User: How can a nanobody grip a helical surface where greasy side chains lie beside hydrogen-bonding groups and positive charges? The target is a CdiI immunity protein domain-containing protein from Pseudomonas.

Target: MKKIYEIVDIKNLLFVFDIENTHDMERERLIAEKNVNDPQQLTELFDTLLKPEFYEYTDTEQESLIGTVHHFLMTNDSFDLVFNRMTTYFGQEVADRPYFMGVLLRCLTKYRNEKKDFGQ

Starting nanobody: DVQLVESGGGLVQPGGSLRLSCAASGFLDQAPTRGWFRQAPGKEREFIGAIRSDSGSTYYAISERGRFTISRDNSKNTLYLQMNSLRPEDTAVYYCAATFEDLSSGFSAEDFGYWGQGTLVTVSS

Computed backbone of the complex, before any changes:
Amino acid sequence: MKKIYEIVDIKNLLFVFDIENTHDMERERLIAEKNVNDPQQLTELFDTLLKPEFYEYTDTEQESLIGTVHHFLMTNDSFDLVFNRMTTYFGQEVADRPYFMGVLLRCLTKYRNEKKDFGQ
Amino acid sequence: DVQLVESGGGLVQPGGSLRLSCAASGFLDQAPTRGWFRQAPGKEREFIGAIRSDSGSTYYAISERGRFTISRDNSKNTLYLQMNSLRPEDTAVYYCAATFEDLSSGFSAEDFGYWGQGTLVTVSS
């Protein structure tokens, strides 16, 4: 049976950055301060805000999220279905959406490996 | 464009040296591991070596120790393969490859999801 990947799962993971996710002013300021088009600054933002959210997913869900990002990168997806359906606290527009997803893929893979080392 | 592009192949005399380059574009510059493979006529693709983006640590196939060196430029967008003391049996198509998978042991072609089109190296007098 062919595996089905749902691009909306990526949008749901990124909800931490969505303006509909009303949390507190400190978090909103942190998101707005980083240059999301700089891979190092984007990585810092993911480490701080996305990593805790990712760890709340089950092992199977984490594997599925990584596979989903990888799949849509491999098929040259534009990711318009992710970004066009959300408005973020980012201080800049994401200039290169597949590049953003490459940074995301690297980070998620790293987080999963670190989780294994901790025993979860 | 999102691709790996090898360059620097050509004809070289036995005992000579050659440096291959691989440019990674788009999201591929975020791949945590990039490496080199080669394929001689009639043979399977053979691992040469790899480098980790985060540490710069290099790993080589045992058969290639001492003659080949993997490096990268400061931007980390270009991967190099320096080949010294070349022999006729080094004649092959050389491929740049990248993976987002976490590789803990052994490097095989199945572990790499992204490939360049290859550059031909011919070692002949």

Expert: It has to cover the nonpolar patches while leaving polar groups a partner or access to water. All structures and binding effects here are computed predictions, not measurements. Numbering is sequential along each chain, with no antibody scheme.

User: Binder Phe27, in CDR1, rests against target Leu73 and Pro98. Evaluate F27W against the start.

Expert: It probably outperforms the start, and becomes the running best. Trp27 keeps both contacts and adds target Tyr99, which suggests that the larger ring covers more of this patch.

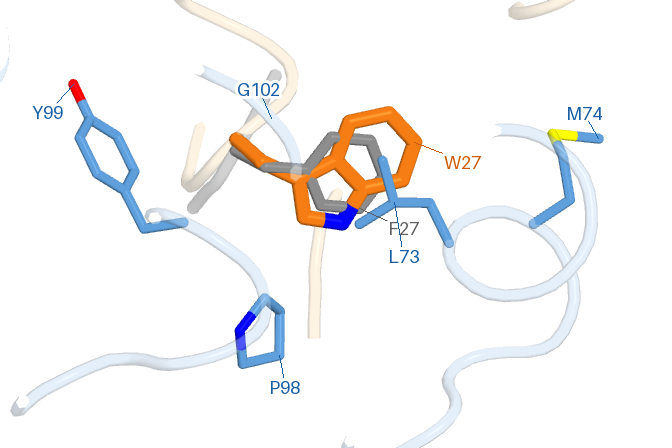
F27W near target Leu73, Pro98 and Tyr99, with the old side chain gray, the new one orange and target residues blue. In every panel, a dashed line is a polar contact in that particular model; the discussion ignores those that don't recur across predictions.

User: Does W27M, replacing the ring that meets target Leu73, Pro98 and Tyr99, enhance binding?

Expert: No, predicted binding falls sharply, so Trp27 stays. No reliable binding arrangement emerges. Methionine is hydrophobic but flexible, so the patch may need a flat, rigid ring.

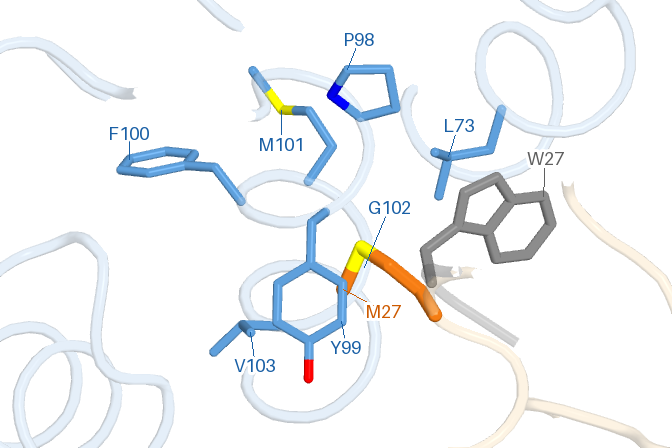
W27M beside target Leu73, Pro98 and Tyr99.

User: True or false: G26M+F100S+D102H+Y114W would outperform the running best. Binder Gly26 grazes target Tyr99. In CDR3, Phe100 lies against target Leu105 and Arg106, Asp102 hydrogen-bonds to target Asn113, and Tyr114 hydrogen-bonds to target His70 and touches Met74.

Expert: False, it is predicted to underperform badly and is set aside. The candidate has no dependable pose. Losing the Phe100 ring could matter, but four simultaneous mutations leave the cause open.

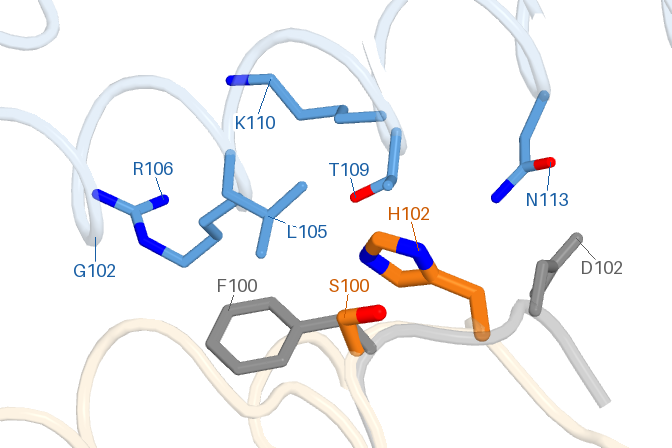
F100S and D102H with target Leu105, Arg106 and Asn113.

User: Binder Asp29, in CDR1, touches target Tyr99 and hydrogen-bonds to it. What does D29K do to affinity?

Expert: It lowers predicted affinity greatly, and Asp29 remains. The binder cannot be placed with confidence. Aspartate can accept a hydrogen bond from a tyrosine hydroxyl, a role that the long, positive lysine presumably cannot fill.

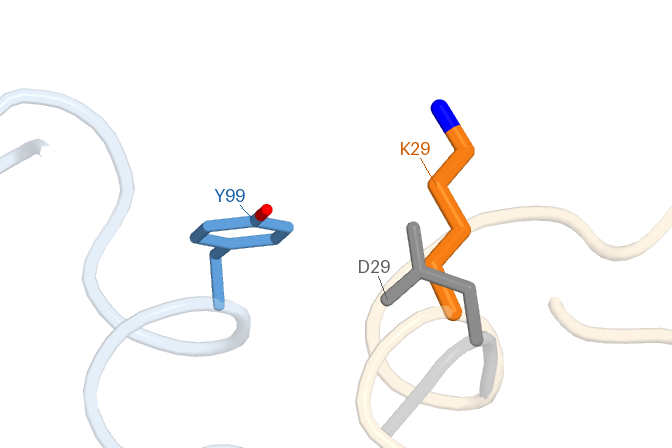
D29K next to target Tyr99.

User: Is D29E+F100T+G113D+Y114R an upgrade or a downgrade? Binder Asp29 bonds to target Tyr99, Phe100 meets target Leu105 and Arg106, Gly113 brushes target Met74, and Tyr114 contacts target His70 and Met74.

Expert: A large predicted downgrade, so the running best stands. No trustworthy complex results. Removing two aromatic rings may strip away packing, though no single mutation can be blamed.

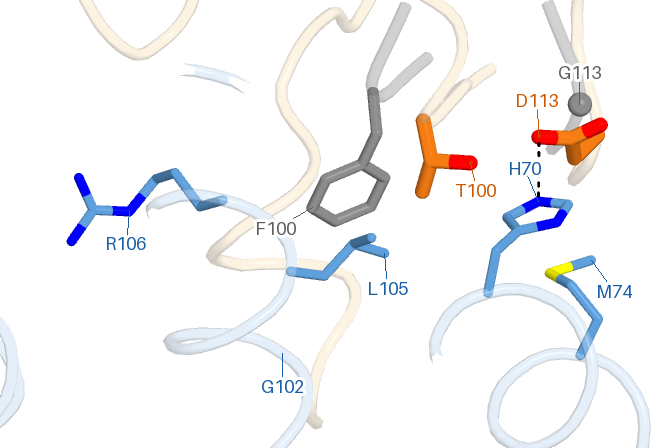
F100T and G113D among target His70, Met74, Leu105 and Arg106.

User: Evaluate F100Q alone, at the binder ring lying against target Leu105 and Arg106.

Expert: It probably underperforms the running best by a wide margin, and Phe100 is kept. Its placement is uncertain. A polar amide is likely a poor substitute for a ring against leucine and the hydrocarbon stem of arginine.

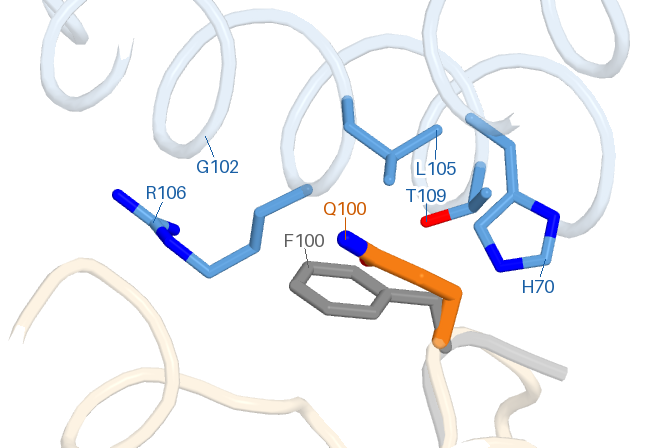
F100Q near target Gly102, Leu105 and Arg106.

User: Binder Asp102 touches and hydrogen-bonds to target Asn113. Does D102K enhance binding?

Expert: No, it is expected to reduce binding severely, so it is dropped. There is no credible pose to inspect. One possibility is that lysine's positive charge sits badly near target Lys110.

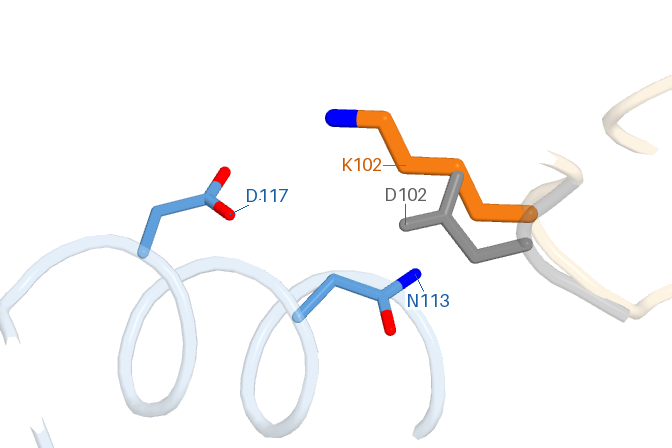
D102K with target Asn113 and Asp117.

User: Binder Gly113, in CDR3, only skims target Met74. True or false: G113D alone would outperform the running best.

Expert: True, it is predicted to outperform it, and joins Trp27 in the running best. Asp113 makes only glancing contact with target His70, which does not explain the gain. Its earlier appearance in a losing candidate shows how a group can hide a useful mutation.

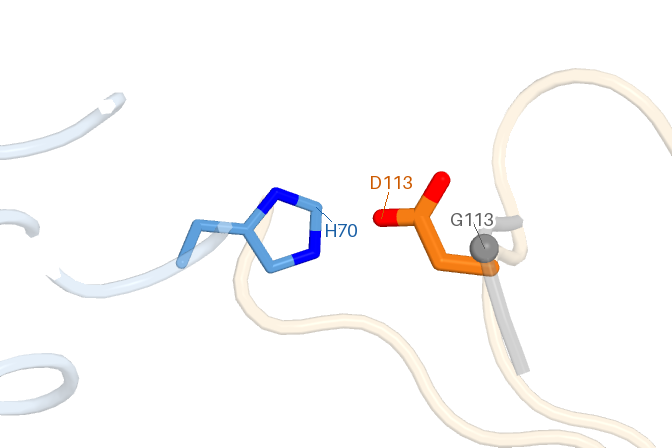
G113D beside target His70.

User: What does F100V do to affinity, given the binder ring's contacts with target Leu105 and Arg106?

Expert: It lowers computed affinity, so Phe100 stays. Val100 keeps target Leu105 but trades Arg106 for His70, while binder Trp27 shifts from target Pro98 to Gly102. Valine seems to offer suitable greasiness with too little reach.

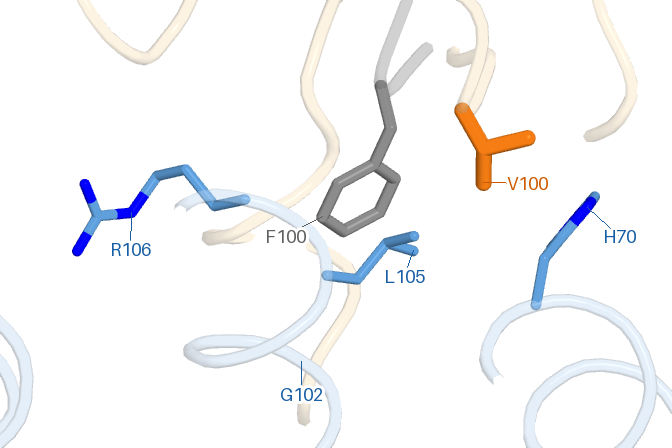
F100V among target His70, Leu105 and Arg106.

User: Binder Gln30, in CDR1, hydrogen-bonds to target Tyr99 and Arg106 and nestles against Tyr99, Gly102 and Val103. Is Q30Y an upgrade or a downgrade?

Expert: A steep downgrade in the predictions, and Gln30 is retained. No convincing arrangement appears. Tyrosine may be too bulky so close to the helix, and is unlikely to reproduce the amide's hydrogen bonds.

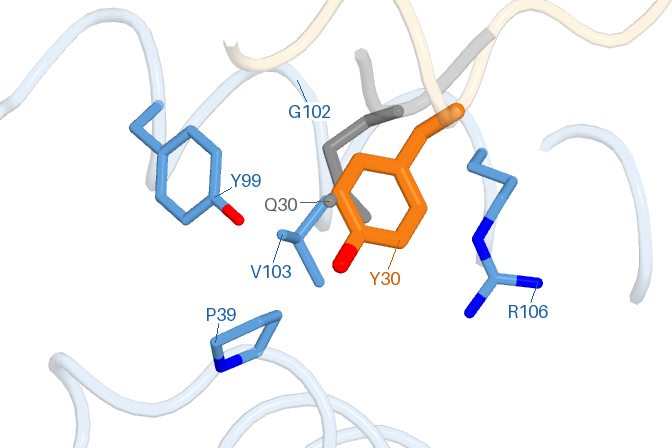
Q30Y with target Tyr99, Gly102, Val103 and Arg106.

User: In the running best, binder Asp102 now touches target Asn113 without a hydrogen bond. Evaluate D102S.

Expert: It probably matches the running best, which stays unchanged. Ser102 hydrogen-bonds to target Asn113 in place of the packing contact, so the negative charge appears dispensable.

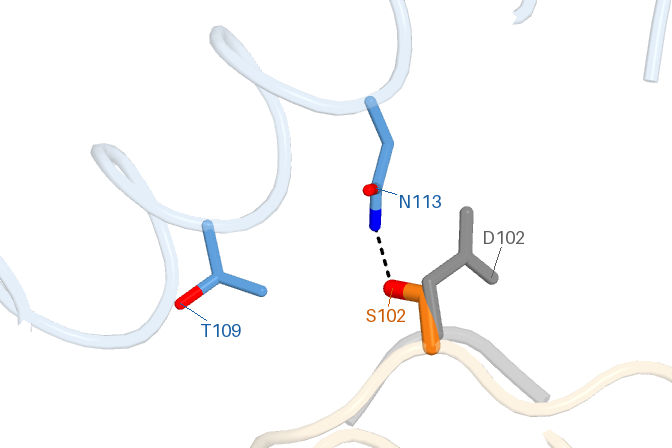
D102S near target Thr109 and Asn113.

User: Does D102I, at that same contact with target Asn113, enhance binding?

Expert: Yes, it enhances predicted binding and is carried forward with Trp27 and Asp113. Ile102 still rests against target Asn113, so no new partner explains the gain. An uncharged side chain of this size may cover the surface without the cost of pulling water from a carboxylate.

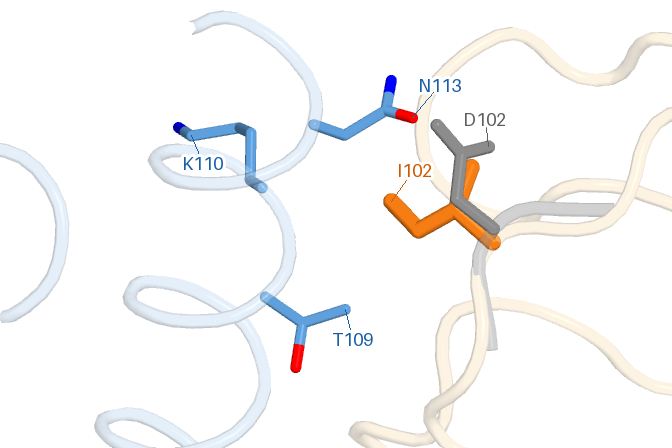
D102I beside target Thr109, Lys110 and Asn113.

User: True or false: W27F+Q30L+S53W+E101T would outperform the running best. Binder Trp27 covers target Leu73, Pro98 and Tyr99, and Gln30 bonds to target Tyr99 and Arg106. Binder Ser53, in CDR2, also hydrogen-bonds to that arginine, while Glu101, in CDR3, has no lasting contact.

Expert: False, the two are expected to tie, so nothing is adopted. Phe27 keeps all three partners, Leu30 lies against target Tyr99, Gly102, Val103 and Arg106, and binder Tyr114 gains contact with target His70. Neither Trp53 nor Thr101 steadily engages the target. Packing may offset the lost hydrogen bonds, but the effects cannot be separated.

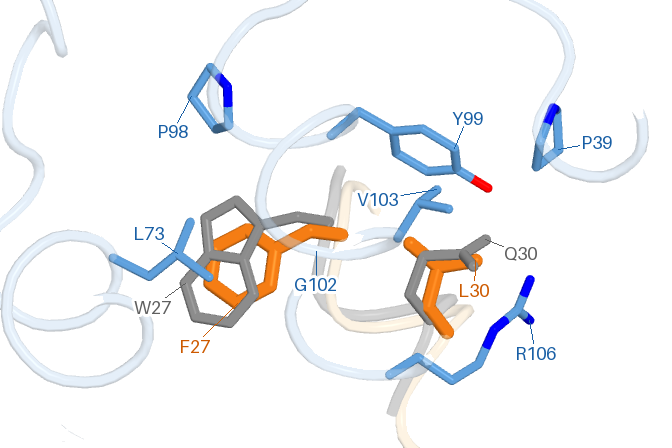
Q30L and W27F among target Leu73, Pro98, Tyr99 and Arg106.

User: What does W27F alone do to affinity, shrinking the ring over target Leu73, Pro98 and Tyr99?

Expert: Nothing meaningful; modelled affinity holds steady, and the running best keeps Trp27. Phe27 loses target Tyr99, while binder Asp113 picks up target Met74. Tryptophan's earlier advantage may depend on the surrounding sequence.

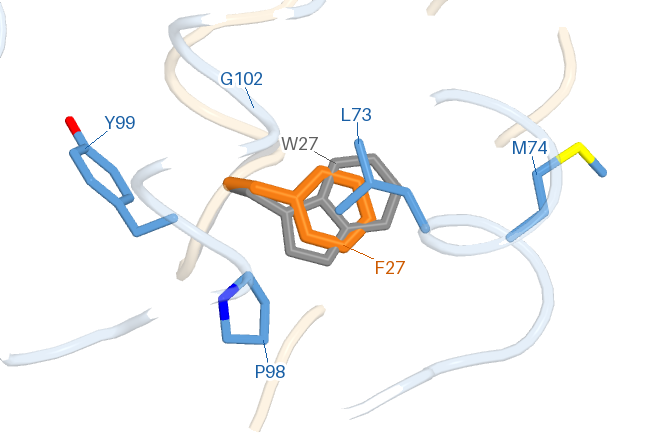
W27F near target Leu73, Met74, Pro98 and Tyr99.

User: Binder Ile102 leans on target Asn113. Is I102Q an upgrade or a downgrade?

Expert: Neither; it is a predicted sideways move, and Ile102 stays. Gln102 touches target Asn113 and Thr109 and hydrogen-bonds to the latter. A neutral polar side chain with enough reach can apparently serve as well as a greasy one.

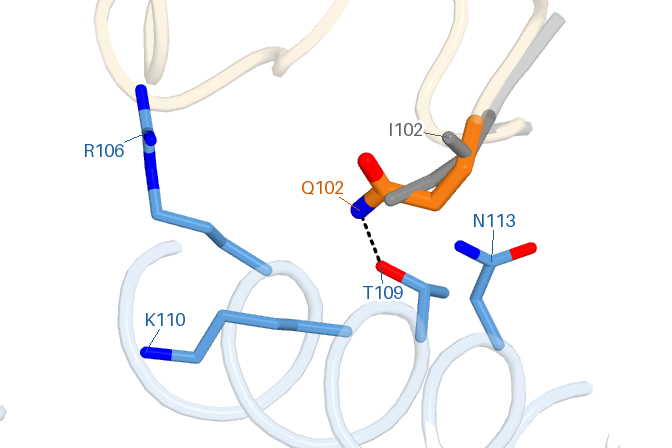
I102Q with target Thr109, Lys110 and Asn113.

User: Evaluate W27F+D54E+I102E+S108T. Binder Trp27 meets target Leu73, Pro98 and Tyr99, Asp54 in CDR2 grazes target Arg106, and Ile102 touches target Asn113. Binder Ser108, in CDR3, has no stable contact.

Expert: It probably underperforms the running best and is not kept. Glu54 forms a salt bridge with target Lys110, Glu102 still touches target Asn113, and Thr108 stays unengaged. Phe27 loses target Tyr99 as binder Asp113 gains target Met74. Since W27F alone is neutral, restoring charge at position 102 is a plausible but unproven cause.

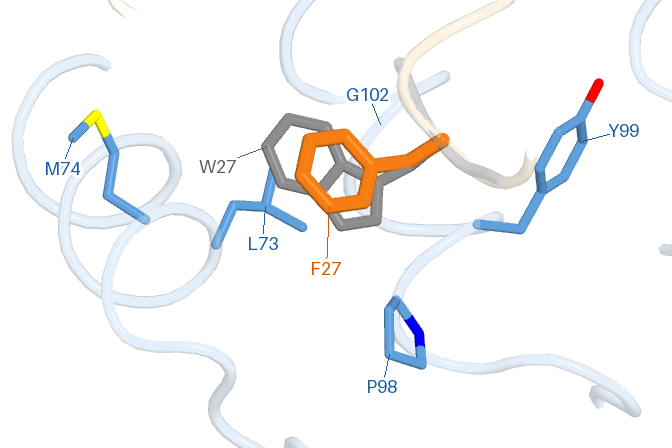
W27F beside target Leu73, Pro98 and Tyr99.

User: Does W27F+R52N+S53L+D111R enhance binding? Binder Trp27 has those same three partners and Ser53 hydrogen-bonds to target Arg106. Binder Arg52 in CDR2 and Asp111 in CDR3 make no consistent contact.

Expert: Yes, computed binding improves, and all four mutations enter the running best. Phe27 holds target Leu73, Pro98 and Tyr99, while Asn52, Leu53 and Arg111 have no persistent partners. Elsewhere, binder Asp54 gains a salt bridge with target Arg106, Phe100 reaches target Gly102, and Asp113 meets target Met74. The loops may settle differently, but no one mutation earns the credit.

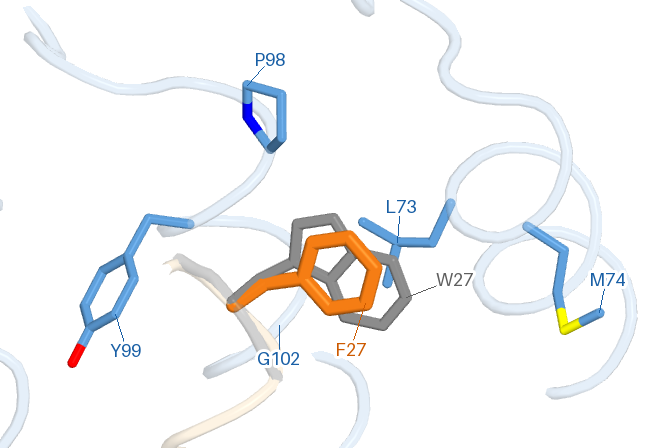
W27F with target Leu73, Met74, Pro98, Tyr99 and Gly102.

User: Binder Asp29 still touches and hydrogen-bonds to target Tyr99. True or false: D29N would outperform the running best.

Expert: False, it is predicted to underperform, so Asp29 stays. Asn29 keeps both interactions, though binder Asp113 loses target Met74. The local contacts do not explain the drop; perhaps a carboxylate accepts the hydrogen bond more strongly than an amide.

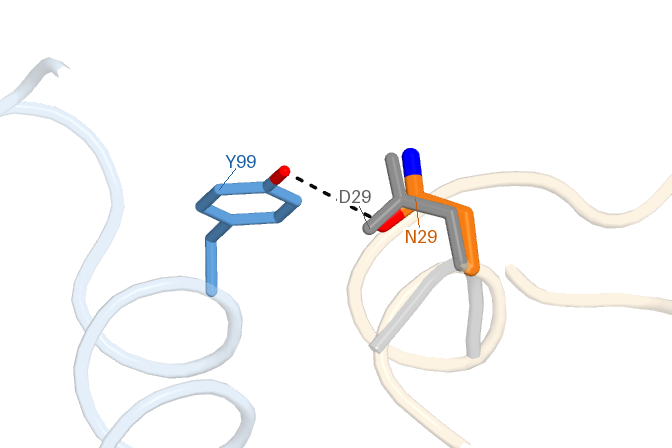
D29N next to target Tyr99.

User: Which design is best overall?

Expert: The one carrying R52N+S53L+D102I+D111R+G113D, with position 27 back at phenylalanine. It is predicted to bind far better than the start, and its interface is modelled with confidence.

Final nanobody: DVQLVESGGGLVQPGGSLRLSCAASGFLDQAPTRGWFRQAPGKEREFIGAINLDSGSTYYAISERGRFTISRDNSKNTLYLQMNSLRPEDTAVYYCAATFEILSSGFSAERFDYWGQGTLVTVSS

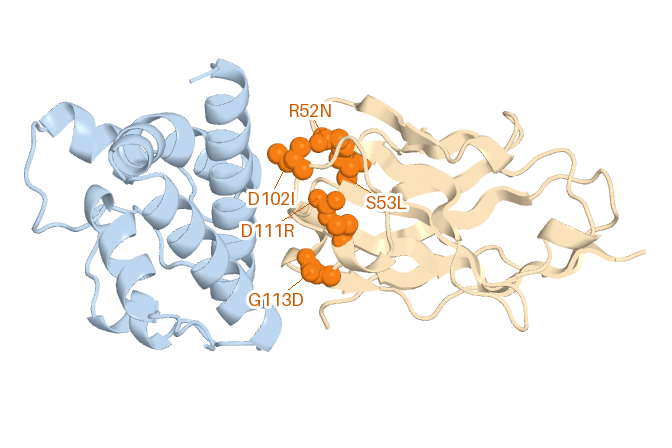
The whole final complex, with the target pale blue, the binder pale orange and side chains that differ from the start as orange spheres.

User: What does this target want from a binder?

Expert: In CDR1, the predictions favor phenylalanine or tryptophan at 27 over target Leu73 and Pro98, aspartate at 29 bonding to target Tyr99, and glutamine at 30 linking target Tyr99 and Arg106. Leucine at 30 is tolerated in one combination.

In CDR3, they favor phenylalanine at 100 against target Leu105 and Arg106, and uncharged isoleucine or glutamine at 102 beside target Asn113. Binder Asp113 is preferred to glycine near target His70, with binder Tyr114 covering target Met74. In CDR2, Asp54 pairs with target Arg106, although neither it nor Tyr114 is tested alone.

The predictions disfavor methionine at 27, lysine or asparagine at 29, tyrosine at 30, loss of the ring at 100 and lysine at 102. They favor matching shape and charge to each patch, since a new hydrogen bond or salt bridge does not by itself ensure a better candidate.